Interviewer: The target is a GIY-YIG nuclease family protein from Brumimicrobium aurantiacum: MRINRVYFVYILTNPSKTTLYVGYTSDLLKRVHQHKTGYYESFSKRYNITKLVYYETFNDAKLAFSRERQIKKYRRSKKEALIEIDNPKWEEIIAPISN

The starting antibody Fv, with heavy (HC) and light (LC) chains each numbered sequentially, is: VH: EVKLVESGGGLVKPGGSLKLSCAASGFDLEFYGMSWVRQTADKRLEWVASIDRHNFKNYSGSVKGRFTISRDIARNILYLQMSSLRSEDTAMYYCARGGGLLNYFDHWGQGTLVTVSS VL: DVVVTQTPLSLPVSLGDQASISCRSSEVLSPYNEFNYREWYLQKPGQSPKLLIYKVSNRAPGVPDRFSGSGSGTDFTLKISRVEAEDLGVYYCFDRYLFQFKFGGGTKLEIK

All the structures and effects we discuss are model predictions, untested by experiment.

The first step pairs HC F56S with LC Y97N. HC Phe56, in CDR-H2, lies against target Val6, Thr57, Phe58 and Asn59, and LC Tyr97, in CDR-L3, against target Ile97. Could the pair boost affinity?

Designer: No, predicted binding falls sharply, and the variant has no reliable placement. Small polar side chains probably can't replace the aromatic packing, though I can't divide the blame. We keep the starting design.

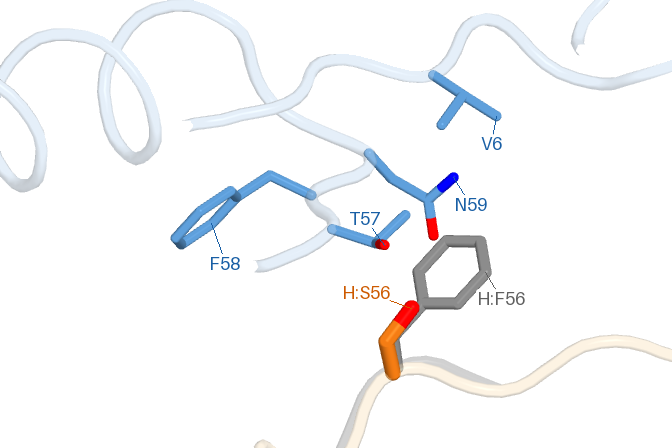
HC F56S overlaid on the earlier pose, with the old side chain gray, the new one orange, and target Val6, Thr57, Phe58 and Asn59 blue. Throughout, dashed lines are the polar contacts of just the one model drawn; the description keeps to bonds found in a majority of the models.

Interviewer: LC Phe35, in CDR-L1, just grazes target Ile94. Tell me if F35Y compromises binding.

Designer: No, predicted binding is intact. Tyrosine rests more fully on target Ile94, but its hydroxyl seems to add little, so phenylalanine stays.

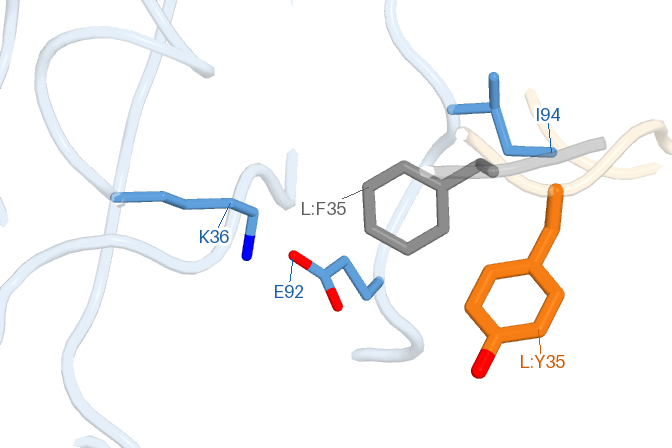
LC F35Y beside target Lys36, Glu92 and Ile94.

Interviewer: In the same loop, LC Ser30 brushes target Leu29 and Ile97. What's the verdict on S30V?

Designer: Unfavourable, with weaker predicted binding. The pose becomes uncertain, so contacts offer no explanation. Valine branches close to the backbone, which may suit this loop poorly. Serine stays.

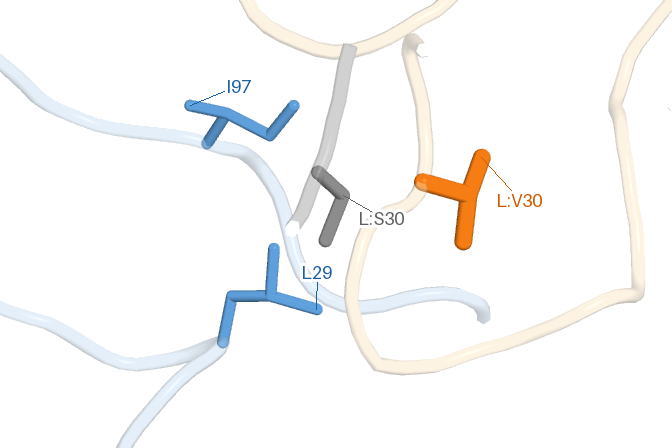
LC S30V with target Leu29 and Ile97.

Interviewer: LC Tyr37, also in CDR-L1, sits against target Ile94. Does Y37K favour binding or disfavour it?

Designer: It strongly disfavours it in the prediction, and no dependable pose emerges. A flexible, charged lysine is probably a poor substitute for a ring covering isoleucine. We keep tyrosine.

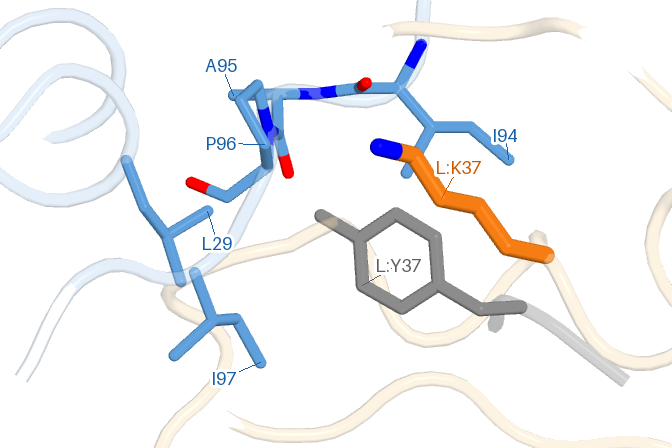
LC Y37K overlaid on the earlier pose, with target Leu29, Ile94, Ala95, Pro96 and Ile97.

Interviewer: HC Phe31, in CDR-H1, leans on target Ile85. Could F31N boost binding?

Designer: No, binding is expected to stay about level. Asparagine makes no lasting target contact, which suggests the ring contributes little. The mutation isn't carried forward.

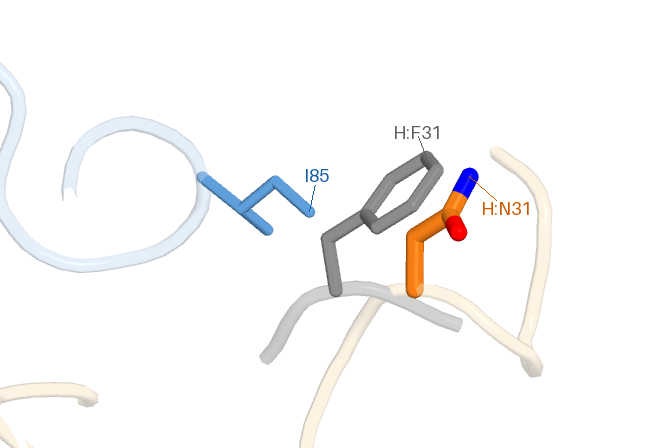
HC F31N with target Ile85.

Interviewer: LC Leu98, in CDR-L3, contacts target Phe8 and Pro96. Tell me if L98K compromises binding.

Designer: It doesn't; it strengthens predicted binding, giving the best design so far. The pose shifts, and LC Lys98 lies along target Ile97 and Asn99, forming a backbone-to-backbone hydrogen bond with the former and another hydrogen bond to the latter's backbone.

HC Lys57 gains a backbone hydrogen bond to target Asn59, HC Leu101 reaches target Pro96, and LC Phe99 meets target Ser98. Meanwhile, HC Phe31 leaves target Ile85, and target Tyr54 loses its hydrogen bond with HC Arg53 and its packing with HC Leu101. The lysine forms no salt bridge, so the benefit may come from a better fit along the target's C-terminal tail.

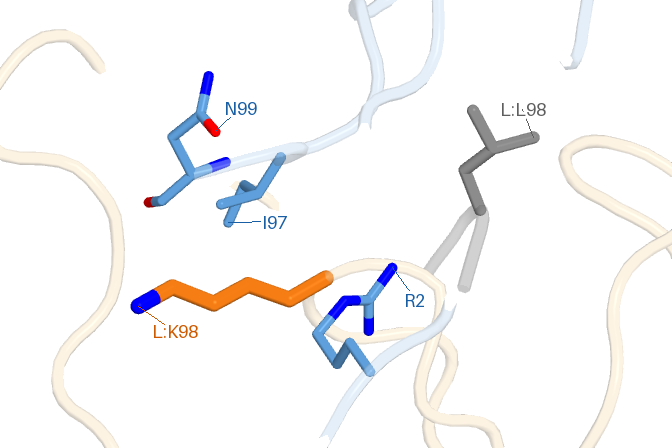
LC L98K, with the old binder overlaid on the new pose, near target Arg2, Ile97 and Asn99.

Interviewer: Next door, LC Tyr97 still rests on target Ile97. What's the verdict on Y97K?

Designer: Unfavourable, with much weaker predicted binding and no trustworthy pose. Both variants lacking this ring fare badly, suggesting that target Ile97 needs its broad nonpolar surface. Tyrosine stays.

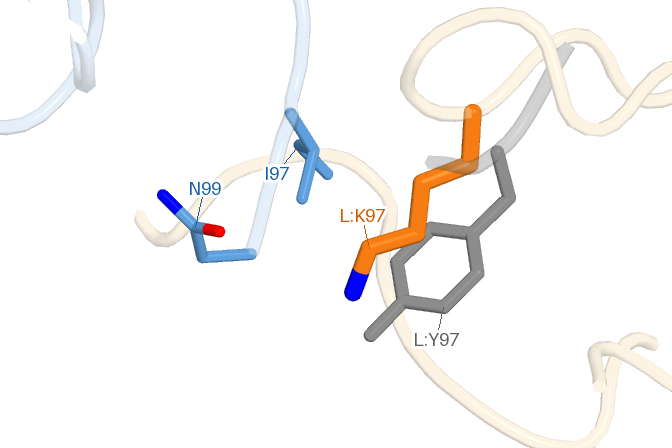
LC Y97K overlaid on the earlier pose, with target Ile97 and Asn99.

Interviewer: HC Leu102, in CDR-H3, touches target Tyr55 and Ile93. Does L102F favour binding or disfavour it?

Designer: Favours it, by prediction, and this becomes the best design so far. Phenylalanine keeps target Ile93 but gives up Tyr55, so the contacts alone don't explain the gain. Perhaps the larger, flatter side chain covers the isoleucine better.

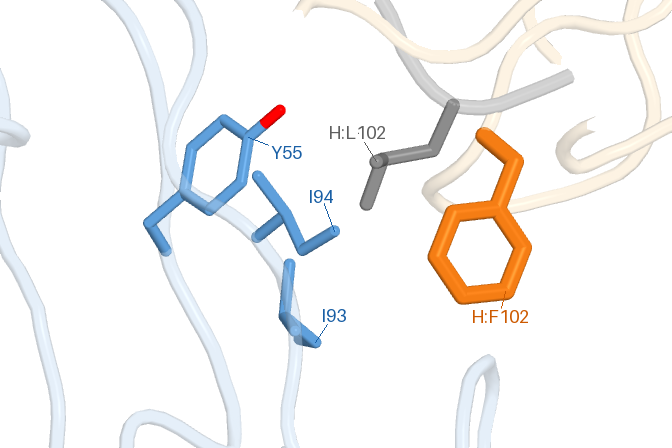
HC L102F beside target Tyr55, Ile93 and Ile94.

Interviewer: LC Tyr32, in CDR-L1, meets target Leu29, Lys30 and His33. LC Phe99, in CDR-L3, sits among target Val6, Phe8, Thr57, Pro96 and Ser98. Could Y32W with F99Y boost affinity?

Designer: No, computed binding drops steeply, with no convincing placement. Tryptophan may crowd the target's helix, or the added hydroxyl may be awkward in a largely nonpolar patch. Either could be responsible, and we keep neither.

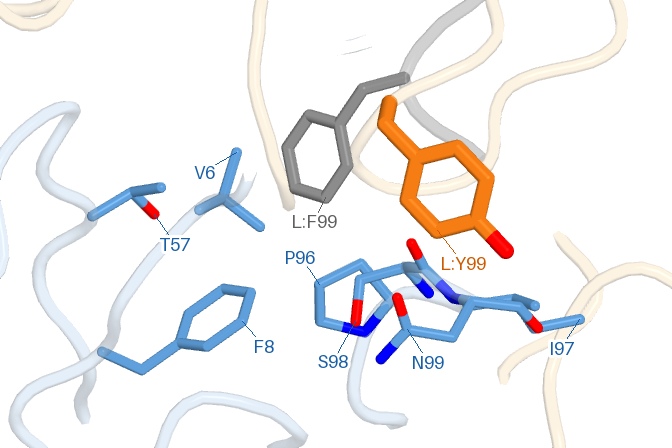
LC F99Y overlaid on the earlier pose, among target Val6, Phe8, Thr57, Pro96 and Ser98.

Interviewer: LC Lys98 now has its backbone bond to target Ile97 and lies against that residue and Asn99. Tell me if going back, with K98L, compromises binding.

Designer: Yes, predicted binding is badly compromised. Leucine touches target Ile97, Ser98 and Asn99, but the backbone bond disappears. HC Phe102 also loses target Ile93, and LC Tyr37 loses a hydrogen bond to the backbone of target Ile94. A new hydrogen bond from LC Glu34 to target His33 apparently can't compensate. Lysine seems to help seat the wider interface, and it stays.

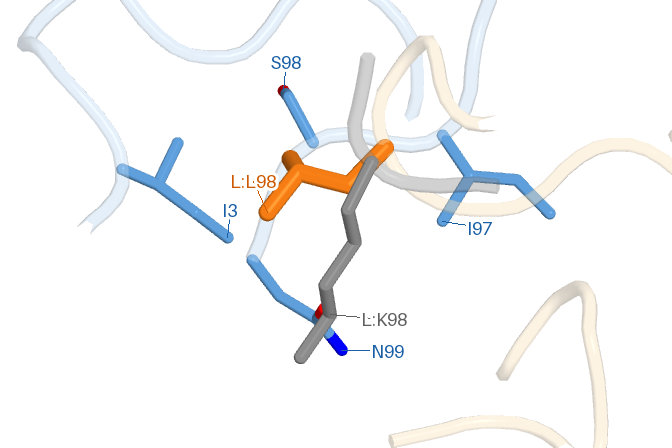
LC K98L with target Ile3, Ile97, Ser98 and Asn99.

Interviewer: Back to LC Tyr32, against the target's helix at Leu29, Lys30 and His33. What's the verdict on Y32P?

Designer: Unfavourable: modelled binding is far weaker. Proline holds no consistent contact with the target. It removes the aromatic surface and may also distort the loop, so it is dropped.

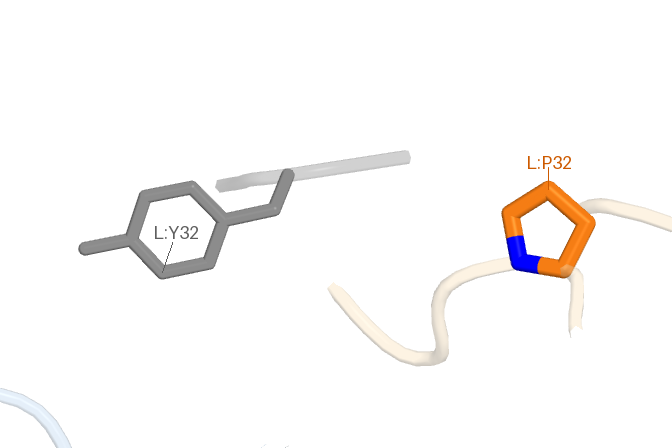
LC Y32P, with the old binder overlaid on the new pose and no target residue near enough to draw.

Interviewer: In CDR-L1, LC Glu34 touches target Leu29, while LC Tyr37 covers target Ile94 and bonds to its backbone. Does E34H with Y37K favour binding or disfavour it?

Designer: The prediction strongly disfavours the pair and leaves the pose unresolved. Y37K is damaging alone in the starting design, so it could account for this, while the histidine's effect is unknown. Neither is kept.

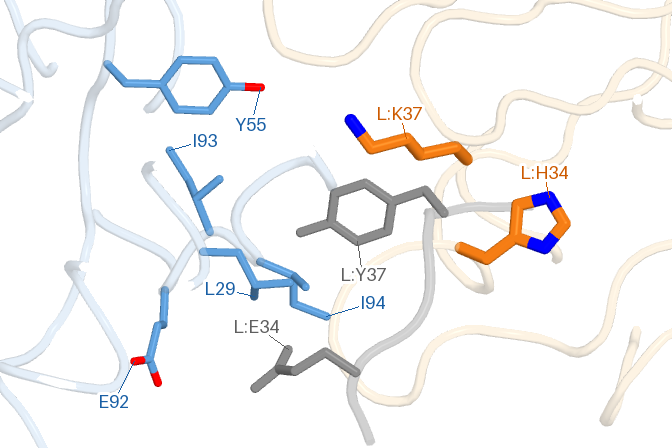
LC Y37K and E34H with target Leu29, Tyr55, Glu92, Ile93 and Ile94.

Interviewer: In CDR-H3, HC Leu101 contacts target Tyr55 and Asp86, while HC Tyr104 has no regular target partner. Could L101Y with Y104L boost affinity?

Designer: Yes, they're predicted to boost it, and both enter the best design so far. HC Tyr101 nestles against target Tyr54, Tyr55, Asp86 and Ile93 and hydrogen-bonds to the backbone of that Tyr55. HC Arg53 gains packing against target Asp86, and LC Lys98 regains its bond to the backbone of target Asn99.

A ring with a polar tip plausibly suits this mix of side chains and available backbone. HC Leu104 makes no persistent target contact, but it could reshape the loop, so the credit belongs to the pair.

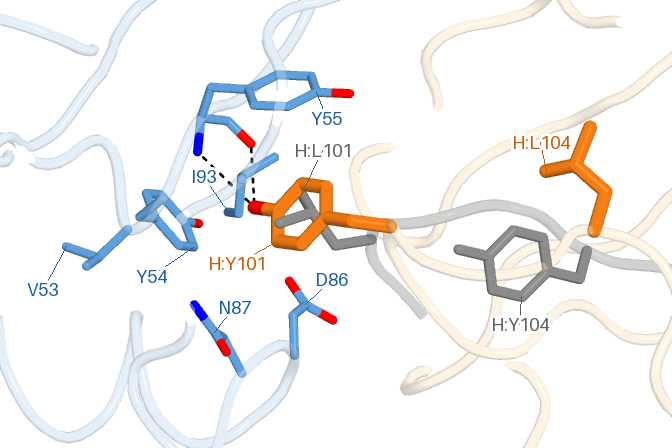
HC L101Y and Y104L with target Tyr54, Tyr55, Asp86 and Ile93.

Interviewer: LC Ser30 skims target Leu29 and Ile97, and LC Tyr32 now rests on target Leu29 and His33. Tell me if S30H with Y32F compromises binding.

Designer: No, computed binding is about the same. LC His30 settles against target Leu29 and Ile97, and LC Phe32 against target Lys30 and His33. The tyrosine's hydroxyl looks dispensable, at least alongside histidine, though opposing effects could cancel. The best design so far is unchanged.

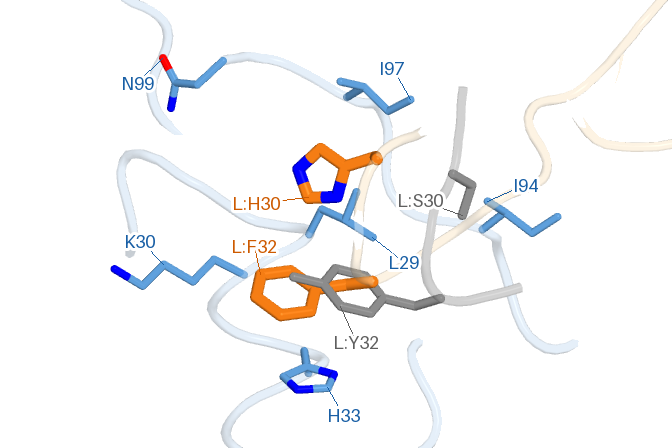
LC Y32F and S30H with target Leu29, Lys30, His33 and Ile97.

Interviewer: HC Phe56 still covers target Val6, Thr57, Phe58 and Asn59. HC Tyr101 has its packing and backbone bond around target Tyr55. What's the verdict on F56L with Y101M?

Designer: Unfavourable, with a large predicted loss and no settled pose. Both replacements are hydrophobic, so ring shape or the tyrosine's hydrogen bond probably matters, though the pair doesn't tell us which site matters more. Both aromatics stay.

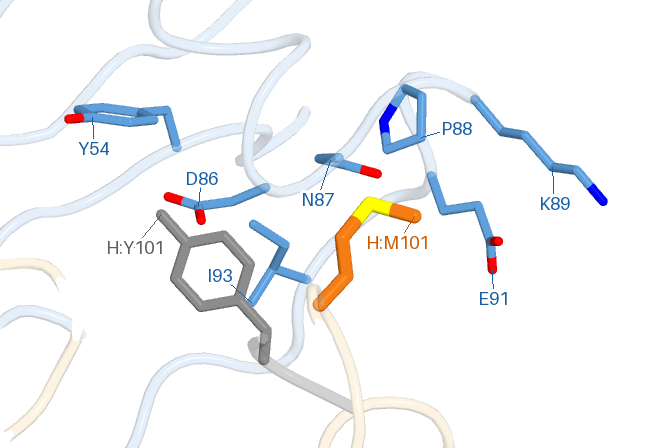
HC Y101M overlaid on the earlier pose, near target Tyr54, Asp86, Asn87 and Ile93.

Interviewer: LC Phe99 now sits against target Phe8, Thr57, Pro96 and Ser98. Does F99H favour binding or disfavour it?

Designer: Disfavours it heavily, according to the model, which can't place the variant reliably. Histidine here and tyrosine earlier both add polarity, so I infer that this patch prefers a nonpolar ring. Phenylalanine stays.

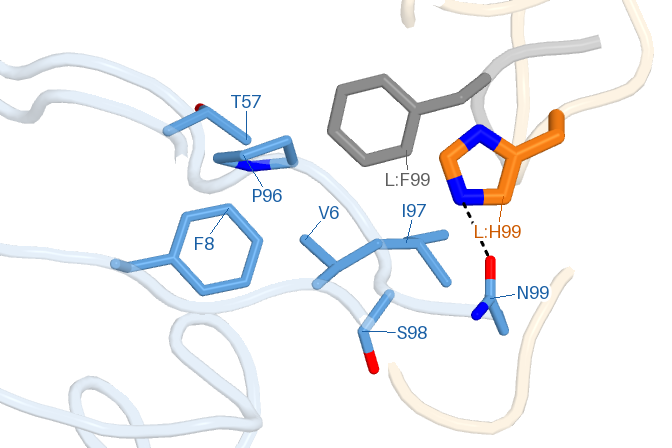
LC F99H among target Phe8, Thr57, Pro96 and Ser98.

Interviewer: HC Phe102 touches target Asn87 and Ile93, and LC Lys98 lies along target Ile97 and Asn99, bonding to both backbones. Could HC F102I with LC K98S boost binding?

Designer: No, they're expected to reduce it. HC Ile102 has no stable target contact, and LC Ser98 only grazes target Ile97, without the hydrogen bonds. Both side chains may be too short, but their effects aren't separated. We keep neither.

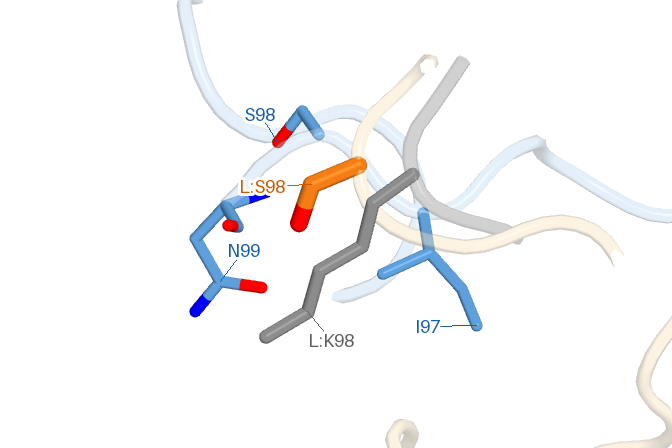
LC K98S with target Ile97, Ser98 and Asn99.

Interviewer: HC Arg53, in CDR-H2, lies against target Ile85 and Asp86, forming a salt bridge with the aspartate. Tell me if R53Q compromises binding.

Designer: Yes, severely in the prediction, and the pose is left in doubt. Glutamine is shorter and neutral, so losing the salt bridge is the likely cause. Arginine stays.

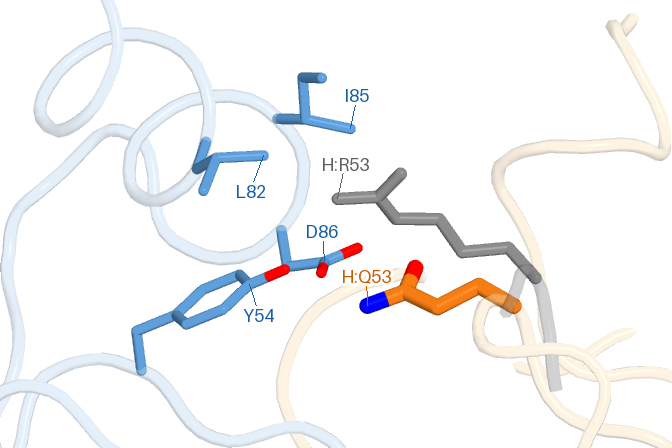
HC R53Q overlaid on the earlier pose, with target Tyr54, Leu82, Ile85 and Asp86.

Interviewer: Which design comes out best overall?

Designer: The one carrying LC L98K with HC L101Y, L102F and Y104L. It is predicted to bind far better than the start, with a confidently modelled interface. Its sequence is: VH: EVKLVESGGGLVKPGGSLKLSCAASGFDLEFYGMSWVRQTADKRLEWVASIDRHNFKNYSGSVKGRFTISRDIARNILYLQMSSLRSEDTAMYYCARGGGYFNLFDHWGQGTLVTVSS VL: DVVVTQTPLSLPVSLGDQASISCRSSEVLSPYNEFNYREWYLQKPGQSPKLLIYKVSNRAPGVPDRFSGSGSGTDFTLKISRVEAEDLGVYYCFDRYKFQFKFGGGTKLEIK

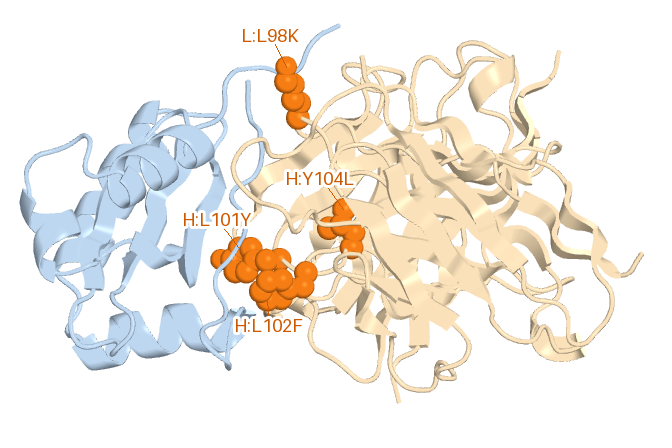
The whole final complex, with the target pale blue, the binder pale orange, and side chains that differ from the start as orange spheres.

Interviewer: So what does this target want from a binder?

Designer: The predictions favour aromatic packing supported by hydrogen bonds to the target's backbone. Along the target's tail, that means LC Tyr37 on Ile94, LC Tyr97 on Ile97, and LC Lys98 bonding to Ile97 and Asn99. They also favour a nonpolar ring at LC 99, by target Phe8 and Pro96, and tyrosine or perhaps phenylalanine at LC 32, by target His33.

On HC, they favour positively charged Arg53 opposite target Asp86 and Phe102 against target Ile93. HC Phe56 near target Phe58 and HC Tyr101 near target Tyr55 also look valuable, though that evidence comes from paired mutations.

They argue against replacing these rings with small, charged or more polar side chains, putting proline at LC 32 or valine at LC 30, neutralising HC Arg53, or restoring leucine at LC 98. HC 31 and LC 35 seem more forgiving, since losing a contact at one or firming one up at the other leaves predicted binding about level.